User: The target is the UPF0102 protein FD163_1630 from Alphaproteobacteria, or possibly one domain of it, and the binder is a 112-residue nanobody.

Target sequence: MRSPRPRKSRQSAEKYGRFGEFAAAILLTLSGYQVLEWRKKTFMGELDLVARRGNFLVFVEVKVRKTLDEAQFAISVSQQKRIIKAASLYCHKRHWTQNFTWRYDVVAIAPWRFPRHIIDAFRPIN

Starting nanobody: EVQLVESGGGLVQAGGSLRLSCVASGITLSDRILAWYRQPPGNERDWVATIFGSITIYADSVKGRFTVSRDNAKNTLYLQMNSLEPEDTATYYCWDAMDDIWGQGTLVTVSS

Co-folded model of the target and the binder:
Amino acid sequence: MRSPRPRKSRQSAEKYGRFGEFAAAILLTLSGYQVLEWRKKTFMGELDLVARRGNFLVFVEVKVRKTLDEAQFAISVSQQKRIIKAASLYCHKRHWTQNFTWRYDVVAIAPWRFPRHIIDAFRPIN
Amino acid sequence: EVQLVESGGGLVQAGGSLRLSCVASGITLSDRILAWYRQPPGNERDWVATIFGSITIYADSVKGRFTVSRDNAKNTLYLQMNSLEPEDTATYYCWDAMDDIWGQGTLVTVSS
């Protein structure tokens, strides 16, 4: 016997993820970033946010968890590799990106807490 | 059934203006995260703007030229496009980010 779990609670969790992404975009904008992409699909995966400021082109992964610490450390090595591949594909199609230093950030989101922007959260591994 | 239907596309000269509409049925647009995307011919779908409540964010390429608004009484999302340029030529889509629902699109062609 499985307990009834309403479909609405799972859809509500996905909707909260969307609010997290929107909040992250606002945070970046207020921090002086120009937001270029939101939920950009590539063959190698989806990029949550792409932004730039100065000489940096930044690929931002948004993580929503119960606590900021859980969100900050939620990105696995396999997720990092997929984001790096998706970013590479994005940049391959856009010659102008080669003039920028690429950076991979995380925005950690938790209920009742101000979002935490983790700059240079991960880097490609040789 | 939930549907988003875009309209208002067409041919316009560079420097001109156009207003797109996205009418929703089966959902109420108020208090939703809504977005406009566009797909230029032969290219990927690009983000244009997002609105929630009275807060809007715009892709850098359209800031100052495009305005998103919502009329809750008509259950309609709008995109006002001013100072149009040939690179704005695309099929424009509205998107309900919360339920992941896309419209069918409306074509905008900007001639030089």

What does the site look like?

Expert: One part is a helix bearing the target's Lys15, Arg18, Phe19, Phe22, Ala25 and Ile26. Beside it lies a mostly strand-like stretch from Gln34 to Lys41, with Lys93 and Arg94 nearby. Numbering is sequential along each chain, not by an antibody scheme. All structures and binding changes here are computational predictions, not observations.

User: The starting design is the current lead. Its Ser30, in CDR1, has no stable contact with the target. Would Ser30 to Arg bind better or worse?

Expert: Neither; predicted binding is about the same, and the substitution is not kept. Arginine finds no lasting partner either, which probably explains why the added charge matters so little.

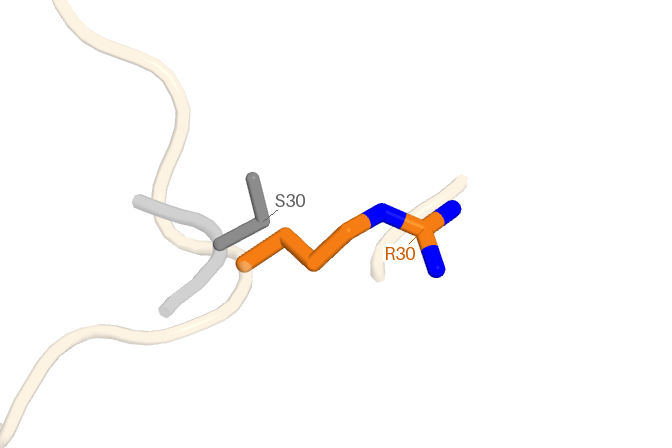
Ser30 to Arg, with no target residue near enough to draw; close-ups show the old side chain in gray, the new in orange and target residues in blue. The close-ups each come from a single predicted structure, whose polar contacts are dashed; the discussion ignores those that don't recur across predictions.

User: Thr50 in CDR2 rests against the target's Phe22 and Trp38. Does Thr50 to Tyr hold the target more firmly?

Expert: No, far less firmly in the prediction, and no reliable binding arrangement emerges. Threonine is compact, and the space beside those aromatic rings probably cannot take another ring.

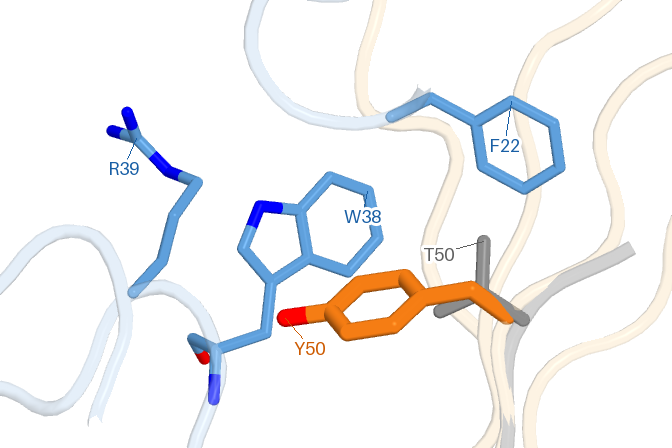
Thr50 to Tyr, overlaid on the earlier pose, with the target's Phe22, Trp38 and Arg39.

User: Ile57 in CDR2 lies against the target's Phe22, Ala25 and Ile26. How does Ile57 to Pro alter recognition?

Expert: Predicted recognition worsens sharply, leaving the binder's placement uncertain. Proline restricts the backbone and lacks isoleucine's reach, so it may distort the segment facing the helix.

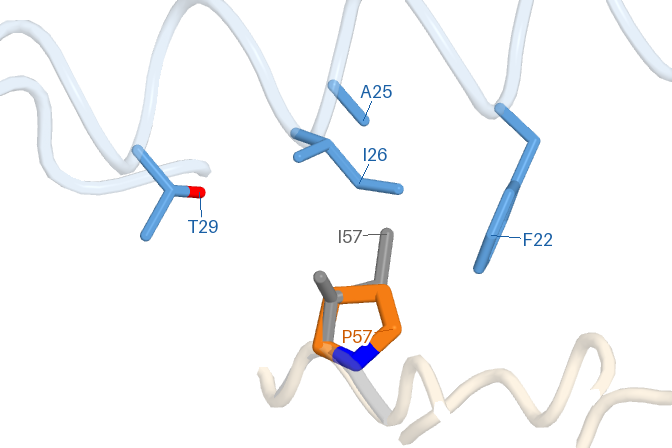
Ile57 to Pro, overlaid on the earlier pose, with the target's Phe22, Ala25, Ile26 and Thr29.

User: Ile55, also in CDR2, touches the target's Phe22 and Ile26. Explain what Ile55 to Thr does to binding.

Expert: It severely impairs predicted binding, and the complex cannot be modelled with confidence. Threonine keeps the branched shape but is shorter and carries a hydroxyl, probably a poor match for two hydrophobic partners.

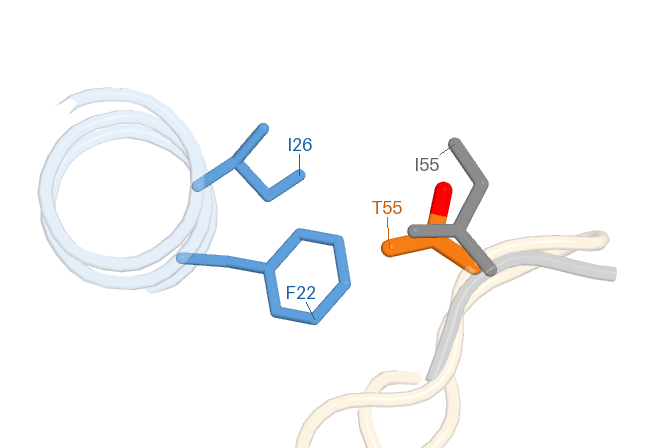
Ile55 to Thr, overlaid on the earlier pose, with the target's Phe22 and Ile26.

User: Phe52 in CDR2 meets the target's Phe19 and Phe22. Would Phe52 to Val do better or worse than the current lead?

Expert: Much worse, by prediction, with no dependable pose. Valine is still hydrophobic, so the loss suggests that spanning both target rings takes a larger side chain, perhaps specifically an aromatic one.

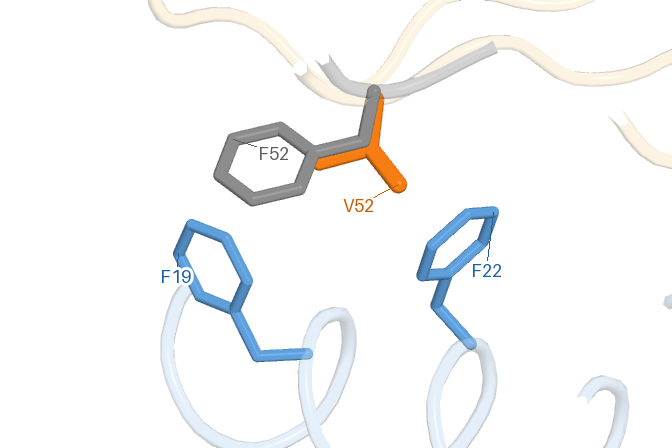
Phe52 to Val, overlaid on the earlier pose, with the target's Phe19 and Phe22.

User: Back at Ile57, which covers the target's Phe22, Ala25 and Ile26, does Ile57 to Asn give a firmer hold?

Expert: No, the computed hold is far weaker, and the binder's position is unresolved. Asparagine is similar in size, but its amide needs hydrogen-bond partners that this nonpolar patch is unlikely to supply.

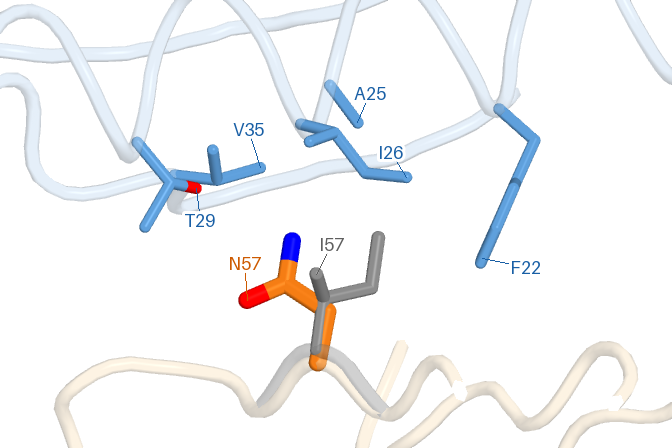
Ile57 to Asn, overlaid on the earlier pose, with the target's Phe22, Ala25, Ile26, Thr29 and Val35.

User: Ala35 in CDR1 only grazes the target's Trp38. What happens to recognition with Ala35 to Asn?

Expert: Predicted recognition drops steeply, and no trustworthy pose results. A light contact need not mean spare room: the larger, polar asparagine may crowd that tryptophan or the neighbouring binder side chains.

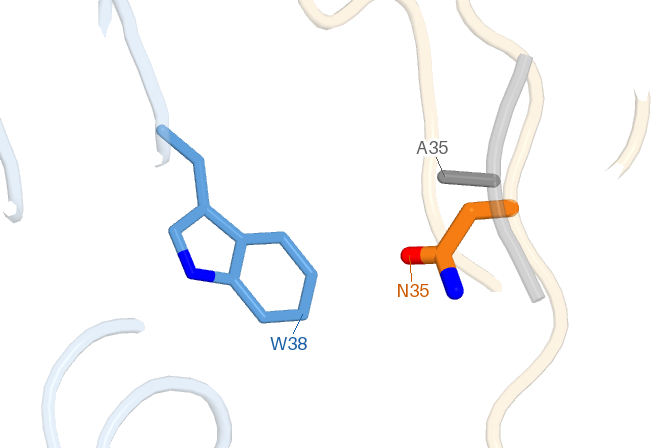
Ala35 to Asn, with the target's Trp38.

User: Gly53 in CDR2 makes no lasting target contact. What does Gly53 to Leu do to binding?

Expert: It enhances predicted binding, and this variant becomes the current lead. Leucine has no consistent target contact either, so the contacts do not explain the gain. Replacing flexible glycine might steady the loop beside the binder's Phe52, but that is conjecture.

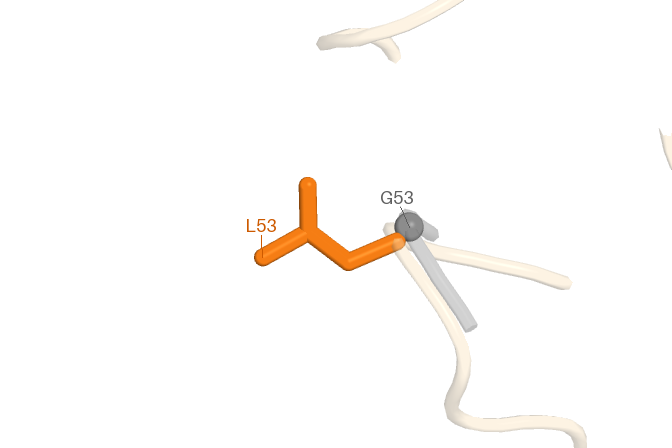
Gly53 to Leu, with no target residue near enough to draw.

User: Ala97 in CDR3 leans on the target's Arg18 and hydrogen-bonds to it through the backbone. Is Ala97 to Ser better or worse than the current lead?

Expert: It is predicted to be much worse. Both interactions with that arginine survive, and the binder's Ile57 even regains a contact with the target's Ile26, so the contacts leave the drop unexplained. The position may simply be inhospitable to a polar group.

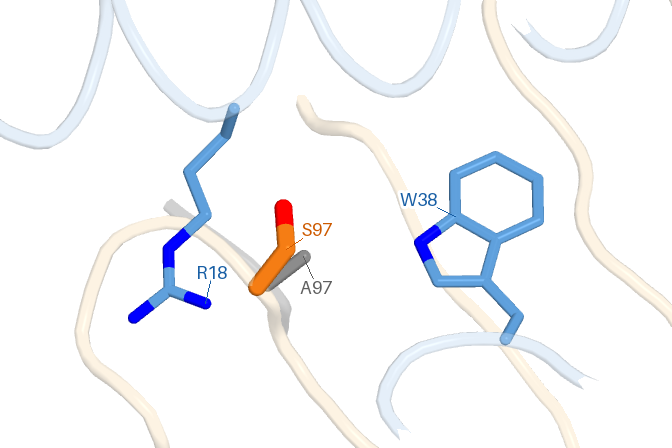
Ala97 to Ser, with the target's Arg18 and Trp38.

User: In the current lead, Ile57 rests only on the target's Phe22. Does Ile57 to Ala leave the target more firmly bound?

Expert: No, far less firmly according to the prediction, which cannot place the binder reliably. Alanine is nonpolar, but a lone methyl probably covers too little of the helix.

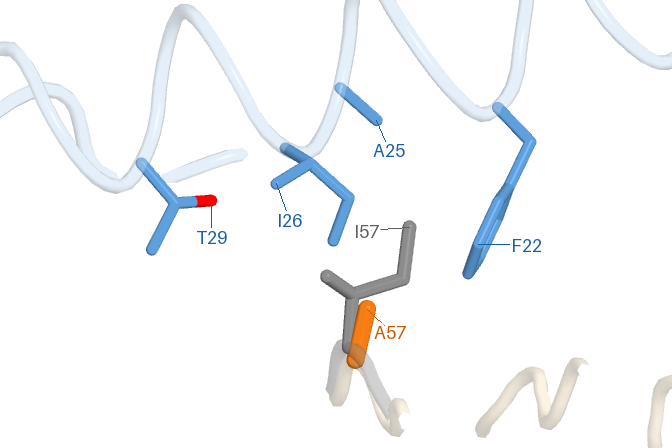
Ile57 to Ala, with the target's Phe22, Ala25, Ile26 and Thr29.

User: Asp99 in CDR3 forms a salt bridge with the target's Lys15. How does Asp99 to Trp change recognition?

Expert: Modelled recognition deteriorates greatly, without a convincing pose. Tryptophan removes the negative charge that pairs with the lysine and adds considerable bulk; either change could be responsible.

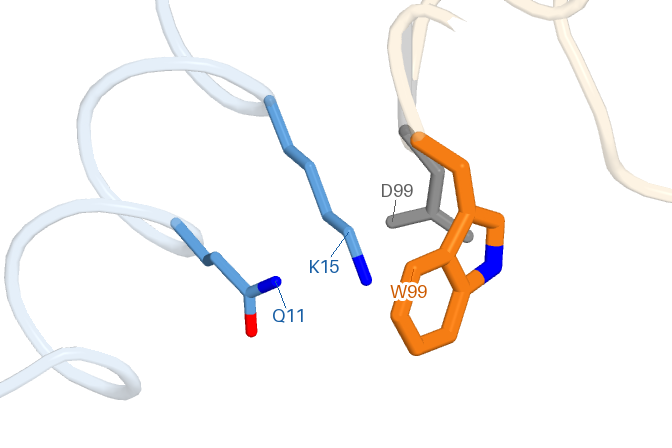
Asp99 to Trp, overlaid on the earlier pose, with the target's Gln11 and Lys15.

User: Ile51 in CDR2 just brushes the target's Phe22. Explain the effect of Ile51 to Asp.

Expert: It heavily impairs predicted binding, and the docking is uncertain. So marginal a contact hardly accounts for that. This residue usually faces into a nanobody's own core, where a charge could unsettle the support for CDR2.

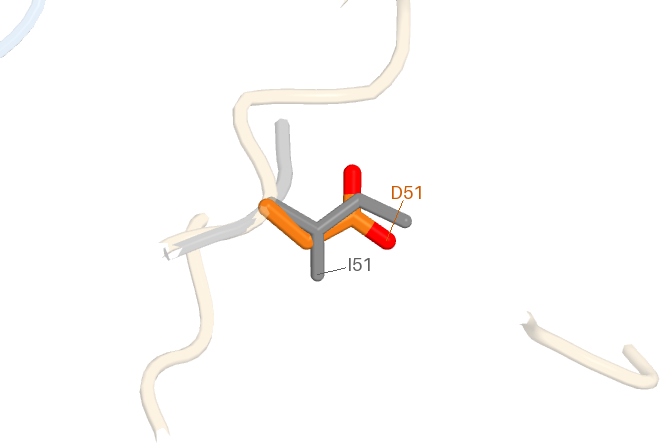
Ile51 to Asp, overlaid on the earlier pose, with no target residue near enough to draw.

User: Ile33 in CDR1 currently touches the target's Arg18 and Phe19. Would Ile33 to Leu bind better or worse?

Expert: Better, in the prediction, so it joins Leu53 in the current lead. Leucine keeps both contacts and also reaches the target's Phe22 and Trp38. It is the same size as isoleucine but branches farther from the backbone, which probably fits it more snugly among the aromatic rings.

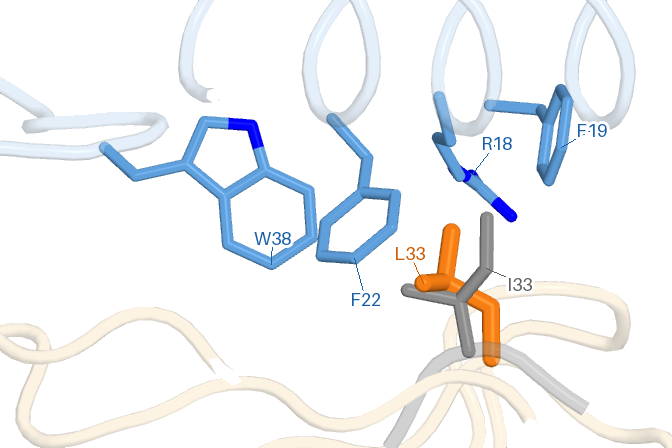
Ile33 to Leu, with the target's Arg18, Phe19, Phe22 and Trp38.

User: Asp100 in CDR3 now sits against the target's Arg18 and forms a salt bridge with it. Does Asp100 to Tyr tighten the hold?

Expert: No, the predicted hold is weaker. Tyrosine still lies against that arginine and adds a hydrogen bond to the target's Arg39, but this apparently does not make up for the lost charge pairing.

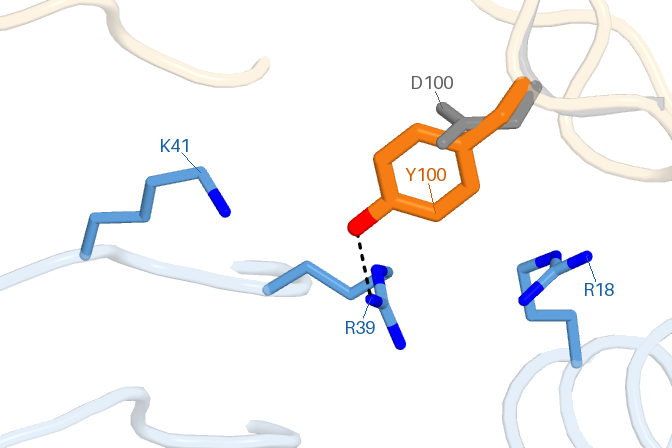
Asp100 to Tyr, with the target's Arg18, Arg39 and Lys41.

User: With Ile57 still contacting the target's Phe22, how does Ile57 to Phe affect recognition?

Expert: Predicted recognition worsens greatly. The ring touches the target's Phe22, Ala25, Ile26 and Trp38, and the binder's Asp60 gains a hydrogen bond to the target's Gln34. However, the binder's Leu33 loses the target's Arg18, while its Glu44 loses packing against the target's Lys40 and a salt bridge to Arg94. The extra bulk probably shifts the whole binder, trading distant contacts for local ones.

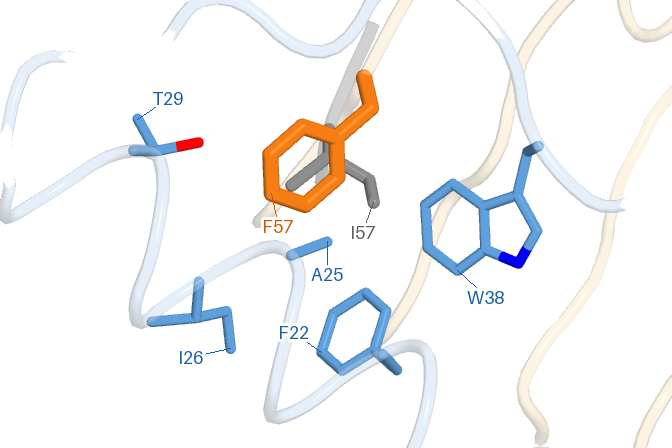
Ile57 to Phe, with the target's Phe22, Ala25, Ile26, Thr29 and Trp38.

User: Ala97 retains its backbone hydrogen bond to the target's Arg18. What does Ala97 to Glu do to binding?

Expert: It sharply impairs computed binding, with no credible pose. An acid near arginine sounds attractive, but the existing bond uses the backbone. Since serine also fares badly, this spot probably needs a small, nonpolar side chain.

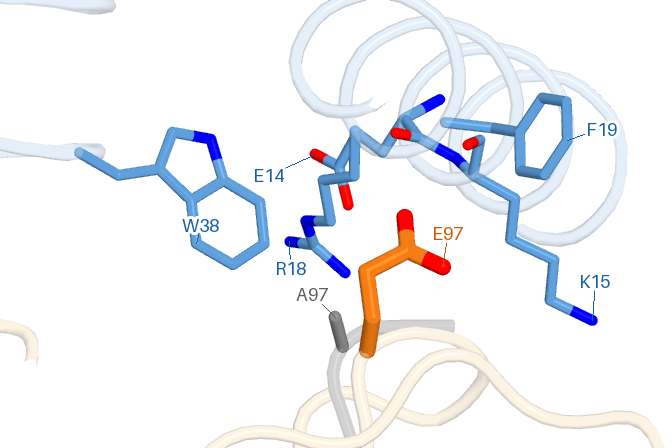
Ala97 to Glu, overlaid on the earlier pose, with the target's Glu14, Lys15, Arg18, Phe19 and Trp38.

User: Asp100 remains paired with the target's Arg18. Would Asp100 to Arg be better or worse than the current lead?

Expert: Far worse, the prediction says, and the binder's placement becomes unreliable. Attraction to the target's arginine likely turns into repulsion. That fits the order at this position: negative aspartate, then neutral tyrosine, then positive arginine.

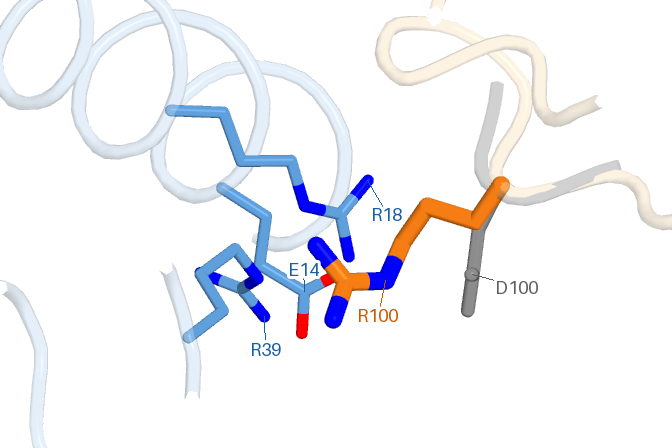
Asp100 to Arg, overlaid on the earlier pose, with the target's Glu14, Arg18 and Arg39.

User: Trp95 in CDR3 presses against the target's Arg18, Trp38 and Arg39. Does Trp95 to Asp bind more firmly?

Expert: No, it is expected to bind much less firmly. Aspartate forms a salt bridge with the target's Arg39 but gives up the ring's packing, and the binder's Glu44 stops packing against the target's Lys40. A broad aromatic face, which can lie against both arginine and tryptophan, seems worth more here than a charge pair.

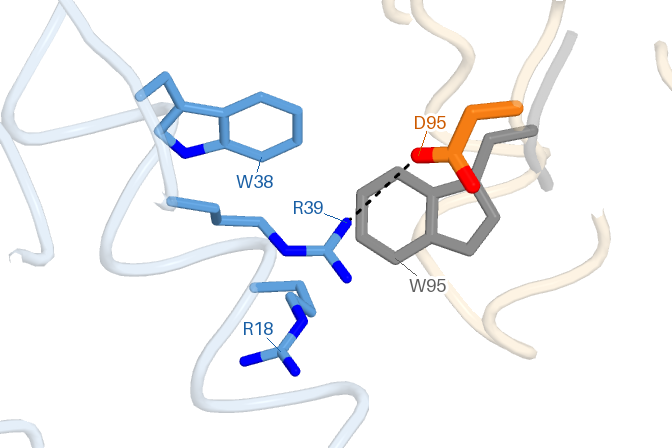
Trp95 to Asp, with the target's Arg18, Trp38 and Arg39.

User: Which design comes out best overall?

Expert: The one carrying Gly53 to Leu and Ile33 to Leu. It is predicted to bind far better than the starting design, though its modelled interface is only moderately confident.

Final sequence: EVQLVESGGGLVQAGGSLRLSCVASGITLSDRLLAWYRQPPGNERDWVATIFLSITIYADSVKGRFTVSRDNAKNTLYLQMNSLEPEDTATYYCWDAMDDIWGQGTLVTVSS

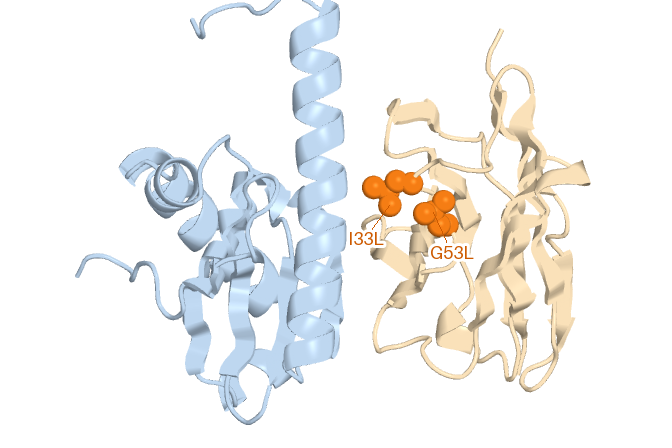
The final complex, with the target in pale blue, the binder in pale orange and the substituted side chains, Leu33 and Leu53, as orange spheres.

User: What does this target want from a binder?

Expert: The predictions favor closely fitted side chains over the target's Phe19, Phe22, Ile26 and Trp38. On the binder, that means leucine at 33, compact threonine at 50, an aromatic ring at 52 and isoleucine at 55 and 57. They also favor Trp95 against the target's Arg18, Trp38 and Arg39, and small alanines at binder positions 35 and 97. With little or no direct contact, the binder's Ile51 and Leu53 may help by shaping CDR2.

Around this core, the predictions favor acids facing the target's positive charges: Asp99 for Lys15 and Asp100 for Arg18. The binder's framework contributes too, although no variant tests it. Its Glu44 pairs with the target's Lys40, Lys93 and Arg94, and its Asp46 with Lys40. Its Trp47 lies on the target's strand, while its Tyr37, Arg45 and Asp60 make hydrogen bonds along that stretch.

The predictions disfavor shrinking the hydrophobic side chains or making them polar, forcing aromatic rings into binder positions 50 or 57, and removing or reversing the CDR3 acids' charge. A new contact is not enough when it costs a well-fitted one.